Designing a minibinder against an actinomycete alpha/beta hydrolase

The target is an alpha/beta hydrolase from Actinomycetes, and the sequence used here may be just one domain of it. The site combines helices and strands rich in nonpolar side chains with loops that include a run of glycines. The binder has 83 residues and meets this site mainly with its first helix and second strand.

Target sequence: MDPELEAFVALFPRAELSDPIEERKNFAALAAAIPVPDVPGVSVEDRTVPAEPQVPIRVYRPADANAAIIWLHGGGFVMGDLATEHPWATRLAAESGVTVVSVGYRLAPENPFPAAVDDAYAVLRWTAEHAVELGVYPELISVGANTVGAT

Starting binder: MRSIKDITFDASELSEDDIKILLAVLRDVASGFSFTEETVEEFVAESSDYYSEDETRYKAEMFLEALREAEDDDDGILIIFLR

This is the structural model for those sequences.
């Protein structure tokens, strides 16, 4: 495992399924303690996608990007947000050289399936419709996520 | 650097519901959750009536198989192109 990924994962305690609100507070507090990388050449902008309800996104633009990844954070549908994903999304944009659109999708159990999927789809559609504004080719828009291997 | 894997689907062959099923499967792969019968039932209840439960399950299993073939045993990043 990437040493930086190991350190990041080690900061996240195992979720307590009986109280997702409290688990989110614990998760957010740990994420706030992670240093945000200072990566020159990656601009960051918070926006909202007009949907019902609105979907918050964070757009990471490296220099000269003409492609985009709609990024779906981990957290098992019950935790995670734009802030907890910020260090990884920044690094992804810097290392890949493409625009990253991190999605603040609604979480279960307060928003049961398919709320998170509907939010992700709305962002995908919005990004394609606004590709020119974002400086990306619409045919170069993708969807991505971390995968946790068999480890 | 983590490995980066990718897969491409022909967007002209995918309906809105297909893409939503694909996104649900991607979330399961990313989260370590398995796509379950409960997830299929919830998706059918909340979606338009374009697909039966059997068709929804078939598409979810097809997407899951495709995504699993694209990744390996190591942690990584999976990118889905819709072209």
């Amino acid at each position: 495992m990437d040493p930086e990924l190991e350190a990041f994962v080690a900061l996240f305690p195992r979720a307590e399924l009986s109280d997702p609100i409290e688990e989110r507070k614990n998760f957010a507090a740990l994420a706030a303690a992670i240093p945000v990388p200072d990566v020159p050449g990656v601009s960051v902008e918070d926006r909202t996608v007009p949907a019902e309800p609105q979907v918050p996104i964070r757009v990471y633009r490296p220099a000269d990007a003409n492609a985009a990844i709609i990024w779906l954070h981990g957290g098992g549908f019950v935790m995670g947000d734009l802030a907890t994903e910020h260090p990884w999304a920044t690094r992804l944009a810097a290392e890949s050289g493409v625009t990253v659109v991190s999605v603040g999708y609604r979480l279960a159990p307060e928003n049961p399936f398919p709320a998170a999927v509907d939010d992700a789809y709305a962002v995908l559609r919005w990004t394609a419709e606004h590709a020119v504004e974002l400086g990306v080719y619409p045919e170069l828009i993708s969807v991505g996520a971390n995968t946790v291997g068999a480890t | 650097m983590r490995s980066i894997k990718d897969i491409t689907f022909d967007a002209s062959e995918l309906s809105e519901d297909d893409i939503k099923i694909l996104l649900a499967v991607l979330r399961d792969v990313a989260s370590g959750f398995s796509f379950t019968e409960e997830t299929v039932e919830e998706f059918v209840a909340e979606s338009s009536d374009y697909y039966s439960e059997d068709e929804t399950r078939y598409k979810a299993e097809m997407f899951l198989e495709a995504l699993r073939e694209a990744e390996d045993d190591d942690d990584g990043i999976l990118i889905i192109f819709l072209r």

All structures and outcomes here are predictions from computer models of the two proteins together, and none is measured. Each round makes one or more replacements in the binder and is compared with the parent, the best design up to that point.

What happens with S31→D, in the binder's first helix? The modelled interaction stays about the same. Serine only grazes target G76, while aspartate hydrogen bonds to the backbone of target G75 and G76. Binder R27 and A30 also gain backbone partners on the target. The extra bonds bring no clear benefit, perhaps because aspartate must give up water to make its share, and the parent stays.

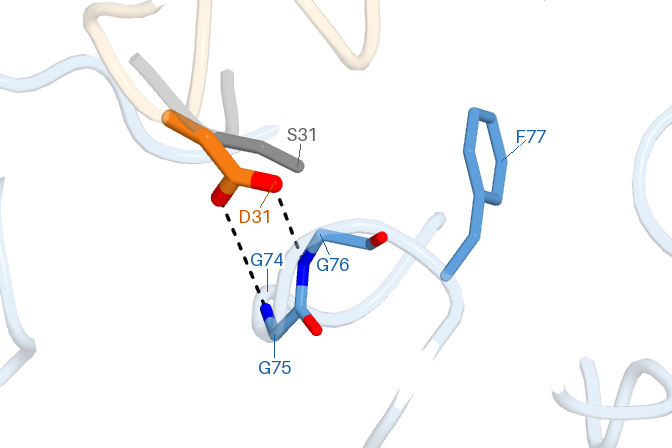
S31→D beside target G74, G75, G76 and F77, with the old side chain gray, the new one orange and target residues blue. Throughout, dashed lines are the polar contacts of just the one model drawn; the text counts only contacts that most of the models share.

How does E46→W fare in the second helix? It leaves the modelled interaction essentially unchanged. Glutamate and tryptophan both rest against target P114, so the large ring finds no additional partner. The parent keeps E46.

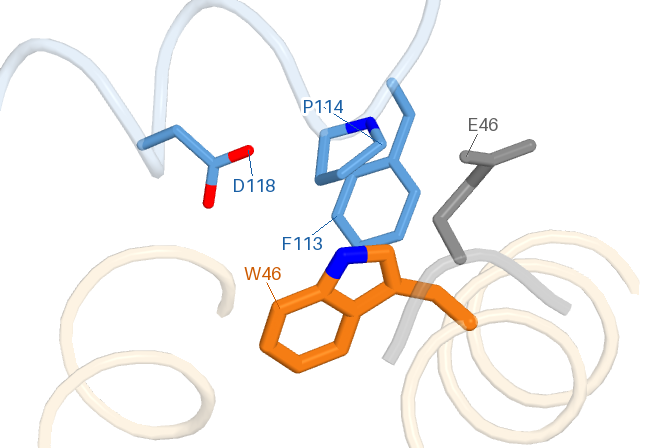
E46→W with target F113, P114 and D118.

What comes of E42→D, in the same helix? There is no real change in the modelled interaction. Glutamate lies against target F113, and aspartate, one carbon shorter, hardly reaches it. That contact seems to count for little, and the replacement is not kept.

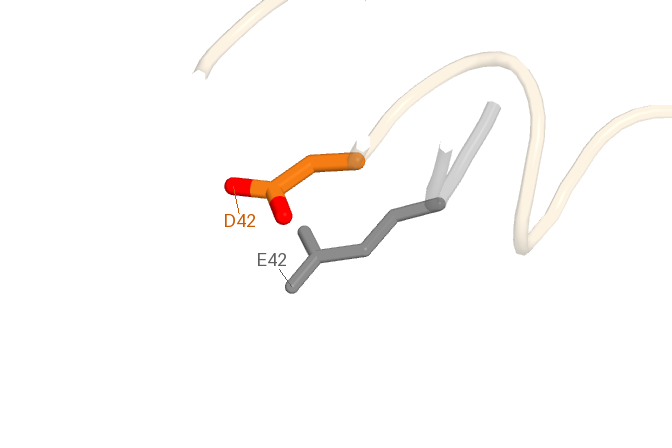
E42→D, with the old binder laid onto the new pose and no target residue near enough to draw.

What does F33→V do in the loop after the first helix? The modelled interaction holds level. Phenylalanine touches target G76, whereas the smaller valine makes no lasting contact with the target. The ring appears dispensable, but removing it gains nothing, so F33 stays.

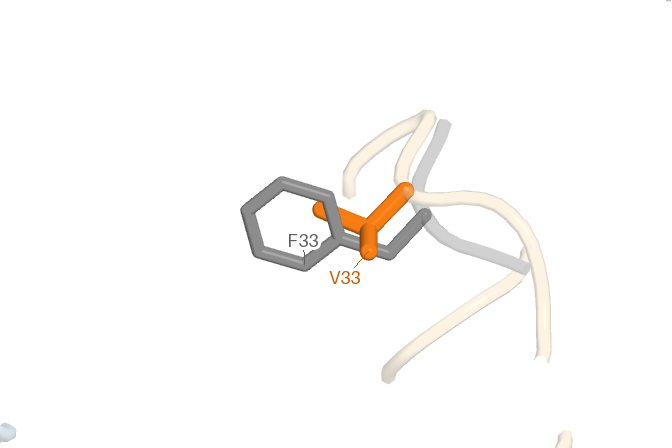
F33→V, with the old binder overlaid on the new pose and no target residue within drawing range.

How does the first helix take K20→R? The modelled interaction is about as strong as before. Like lysine, arginine lays its long chain against target V117 and Y121 and forms a salt bridge with target D118. Elsewhere, binder R2 loses its hydrogen bond to target N146. Either positive residue seems able to do this job, and the parent keeps lysine.

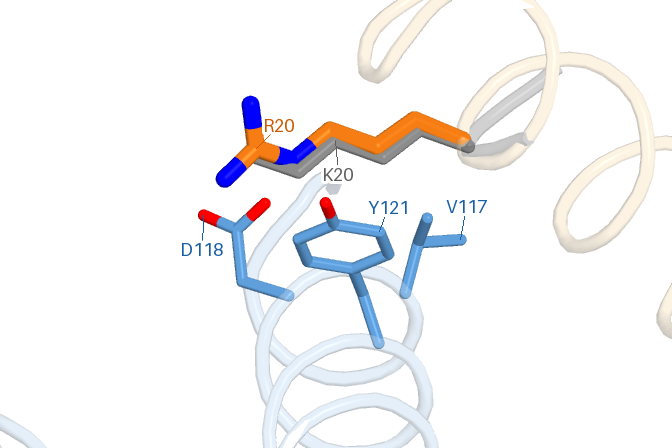
K20→R among target V117, D118 and Y121.

What about G76→S, in the binder's second strand? This makes no appreciable difference to the modelled interaction. Serine preserves glycine's backbone hydrogen bonds with target T147 and adds another bond to that residue. Binder M1 and L78 pick up contacts with target W88 and T147, respectively. There is evidently room for a small side chain, but glycine stays.

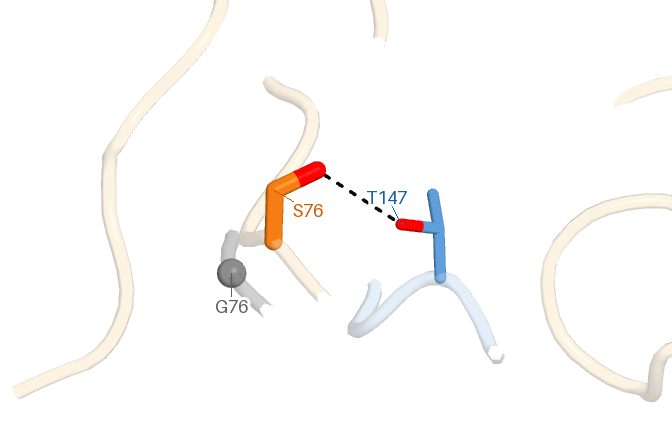
G76→S next to target T147.

What is the effect of L23→Y, midway along the first helix? The modelled interaction gets much weaker, and the binder can no longer be placed with confidence. Leucine sits among target A120, Y121 and V143, a nonpolar pocket between helix and strand. Tyrosine's rigid ring and polar hydroxyl probably fit that space poorly, though no dependable new contacts are available to confirm it. Leucine stays.

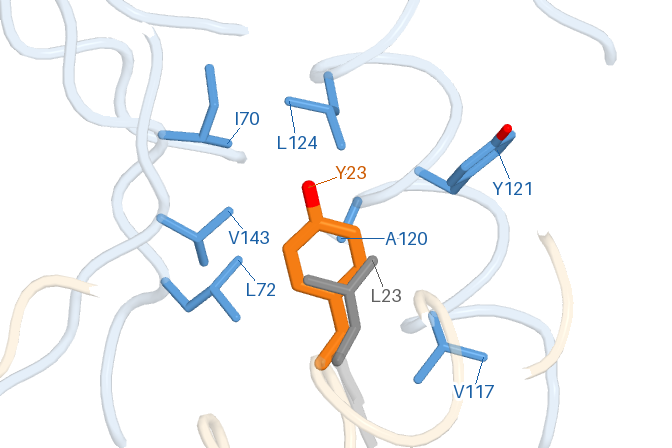
L23→Y with target L72, V117, A120, Y121, L124 and V143.

How do L23→A/F33→A/E46→D fare together? They greatly weaken the modelled interaction and leave the binder's position uncertain. All three shorten side chains that touch the target: L23 in its pocket, F33 at target G76 and E46 at target P114. An underfilled pocket is a plausible cause, since the other two positions have each tolerated a change, but this round cannot separate the three. None is kept.

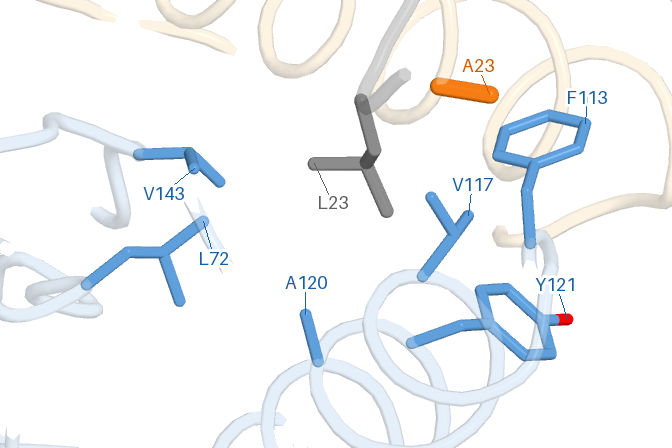
L23→A with target L72, F113, V117, A120, Y121 and V143.

What follows from K20→W? The modelled interaction gets weaker. Tryptophan still meets target V117 and Y121 and also reaches F113 and P114, but the salt bridge to target D118 becomes a hydrogen bond. The binder shifts, bringing its A24 and R27 against target V117 while its E16 leaves target Y121 and its D75 loses a bond to target G149. With arginine tolerated, the likely requirement is a flexible, positive side chain. K20 stays.

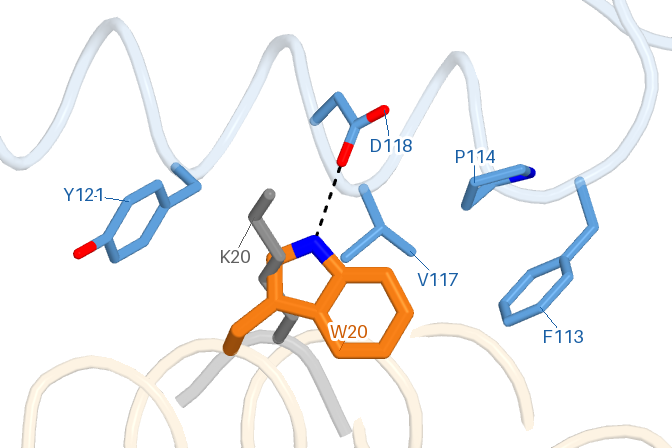
K20→W among target F113, P114, V117, D118 and Y121.

What does F43→I bring to the second helix? A stronger modelled interaction results. Phenylalanine leans on target F113, while isoleucine has no persistent target contact. The gains appear in the first helix, where binder K20, L23 and L26 add contacts with target D118, V117 and G144, respectively. Removing the ring may let that helix settle more closely. This design becomes the parent.

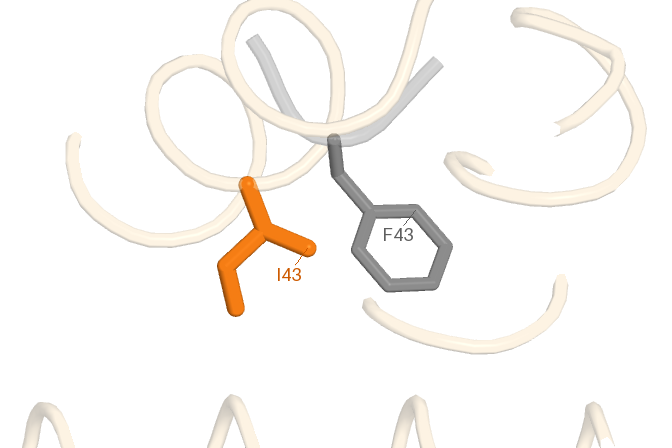
F43→I, with the old binder laid onto the new pose and no target residue close enough to show.

How does M1→S play out at the binder's N-terminus? The modelled interaction gets stronger. Neither methionine nor serine stays in touch with the target, so the contacts do not explain the gain. S1 joins I43 in the parent.

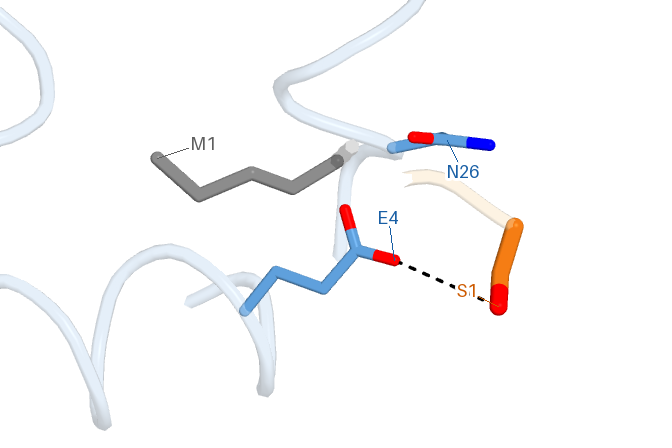
M1→S near target E4 and N26, with the old binder overlaid on the new pose.

What happens with D28→F/V29→L/S31→D, toward the end of the first helix? Together they strengthen the modelled interaction. Where aspartate at 28 only brushes target F77, phenylalanine rests against it. Leucine at 29 skims target N146 and T147, a looser contact than valine's with T147. In this parent S31 already bonds to the backbone of target G76, and aspartate extends the bonding to G75 and F77. Binder F81 also gains contact with target L140.

An aromatic partner for target F77 and a carboxylate that can accept bonds from the loop's amides both make chemical sense. Still, S31→D alone made no difference in the starting design, and the other two are untested singly, so the credit belongs to the set. All three are carried forward.

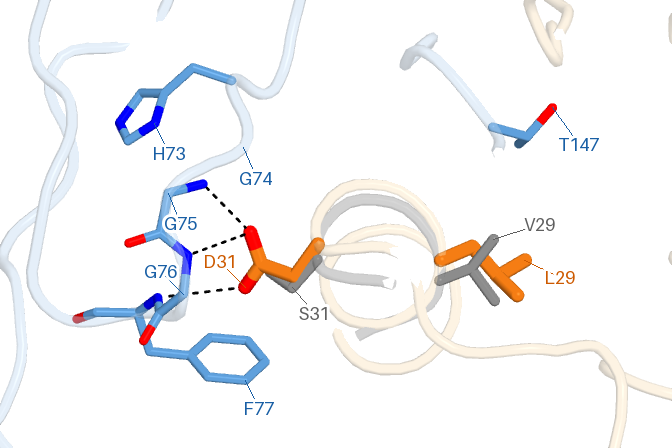
S31→D/V29→L with target H73, G74, G75, G76, F77 and T147.

What does F33→Y do in this parent? The modelled interaction neither strengthens nor weakens appreciably. Phenylalanine now lies against target F77, and tyrosine does not hold that contact or any other. As with valine earlier, the loss seems to cost little. F33 remains.

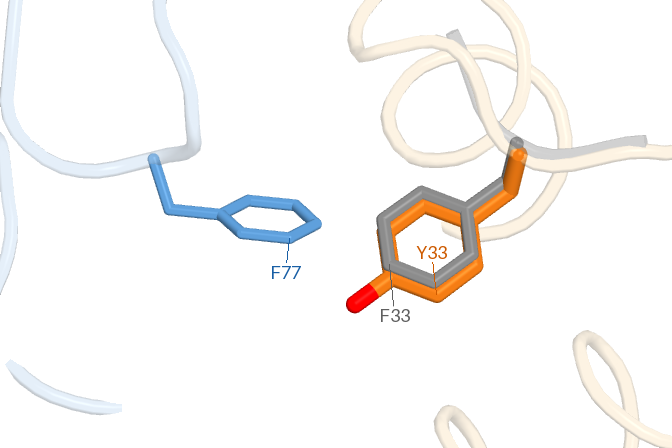
F33→Y beside target F77.

What comes of R2→K, near the N-terminus? The modelled interaction is much the same. Lysine keeps the hydrogen bond to target N146 but gives up arginine's contact with target W88, and binder F33 loses touch with target F77. Neither contact appears essential, and the parent keeps R2.

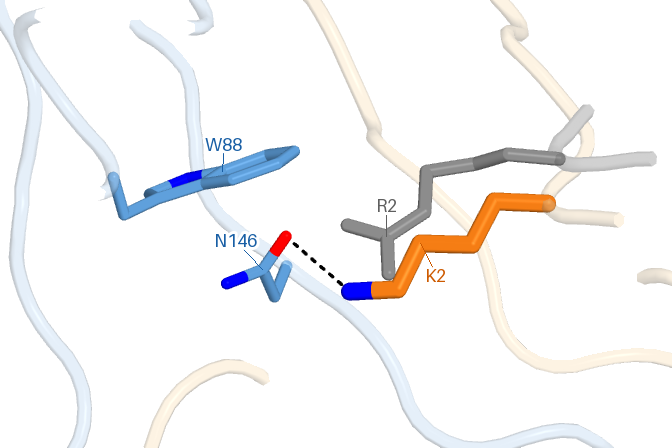
R2→K with target W88 and N146.

And D75→E, in the loop before the second strand? Little changes in the strength of the modelled interaction. Glutamate still touches target V148 but lacks aspartate's bond to the backbone of target G149. Binder F35 gains contacts with target G149 and A150, while binder E71 trades contact with target A150 for a bond to T147. These exchanges may cancel out, and D75 stays.

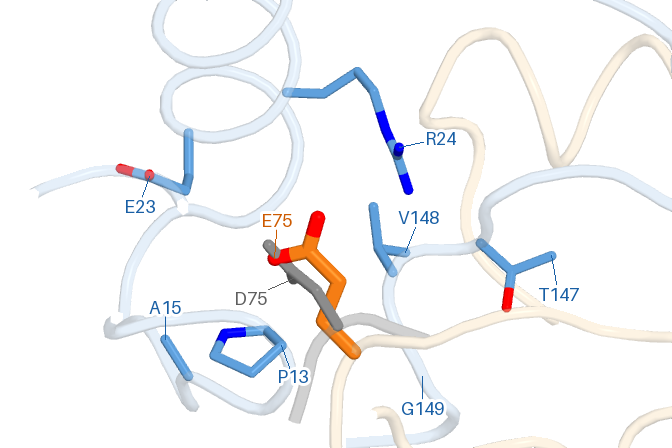
D75→E with target T147, V148 and G149 among the residues drawn, and the old binder laid onto the new pose.

How does A24→R fare in the first helix? The modelled interaction weakens sharply. Alanine just reaches target V117, whereas arginine lies against target F113. Binder R27 gains bonds to the backbone of target L72 and H73 but leaves Y105, binder L26 leaves target L72, and binder D31 loses its bond to target F77. The long, charged side chain probably disturbs the seating of the helix, and alanine is retained.

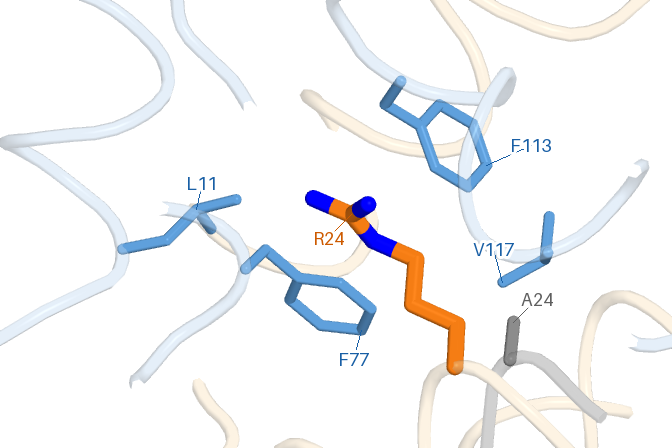
A24→R with target L11, F77, F113 and V117.

What is the result of K5→V/R27→L/E38→K? The modelled interaction becomes far weaker. Position 5, in the first strand, stays clear of the target with either residue. Leucine at 27 keeps arginine's contacts with target F77, Y105 and A116 and adds L72 and V117. Lysine at 38, in the second helix, reaches target L5, where glutamate had no partner. However, binder R2 and K20 lose close contact with target W88 and D118, respectively, and binder D31 loses its bond to target G75. The added nonpolar contacts do not rescue the set, and no single replacement can be blamed. All are dropped.

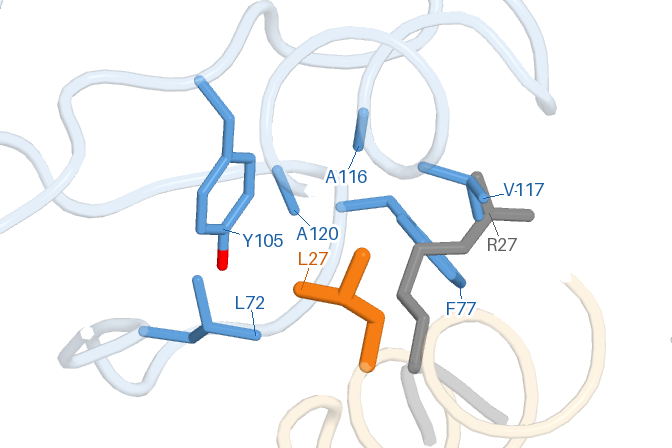
R27→L among target L72, F77, Y105, A116, V117 and A120.

What does E46→F do in the second helix? It makes the modelled interaction much weaker. Both side chains touch target F113, and binder A24 now does too. But binder L26 loses target L72 and G144, and binder D31 loses its bond to target F77, suggesting that the first helix is disturbed. Bulk alone cannot be the reason, since the larger tryptophan was tolerated in the starting design, so the cost may depend on the changed parent. E46 stays.

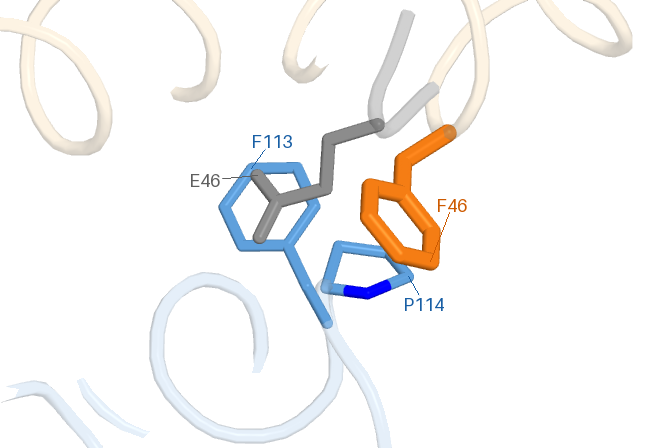
E46→F beside target F113 and P114.

The best design overall carries M1→S/D28→F/V29→L/S31→D/F43→I. Its modelled interaction is far stronger than that of the starting binder, and its interface is predicted with confidence.

Final binder: SRSIKDITFDASELSEDDIKILLAVLRFLADGFSFTEETVEEIVAESSDYYSEDETRYKAEMFLEALREAEDDDDGILIIFLR

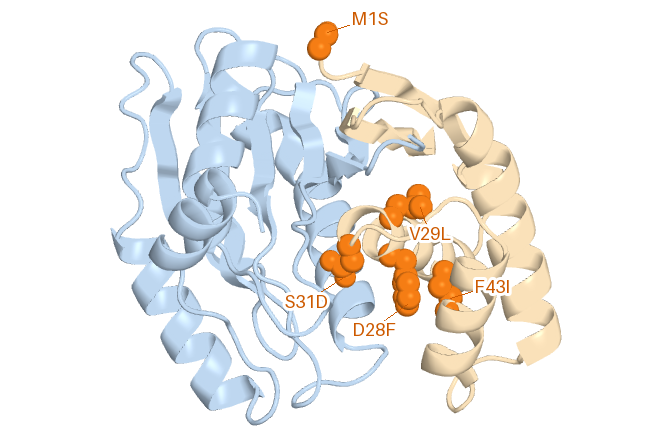
The whole final complex, with the target pale blue, the binder pale orange and side chains that differ from the start as orange spheres.

What does this target want from a binder? The predictions favor a closely seated first helix, with leucine at 23 in the pocket of target A120, Y121 and V143, and a small residue at 24. Position 20 suits lysine or arginine, which can lie along target V117 and Y121 and pair with D118. Binder L26 meets target L72 and the V143 to A145 stretch, while R27 meets target F77, Y105 and A116. Aromatic F28 and acidic D31 engage the target's G75 to F77 loop and are favored as a set with L29.

The binder's second strand carries the other main part of the modelled interface, with G76, L78 and I80 pairing backbone to backbone with target T147, A145 and V143. Isoleucine at 43 and serine at 1 are favored without any lasting target contact, while positions 2, 33, 42 and 75 accept the single replacements tried.

The predictions argue against tyrosine at 23, arginine at 24, tryptophan at 20 and, in the improved binder, phenylalanine at 46. They also disfavor the combinations containing alanine at 23 or leucine at 27. Extra contacts are no guarantee of a stronger modelled interaction, especially when they come at the expense of those the first helix already makes.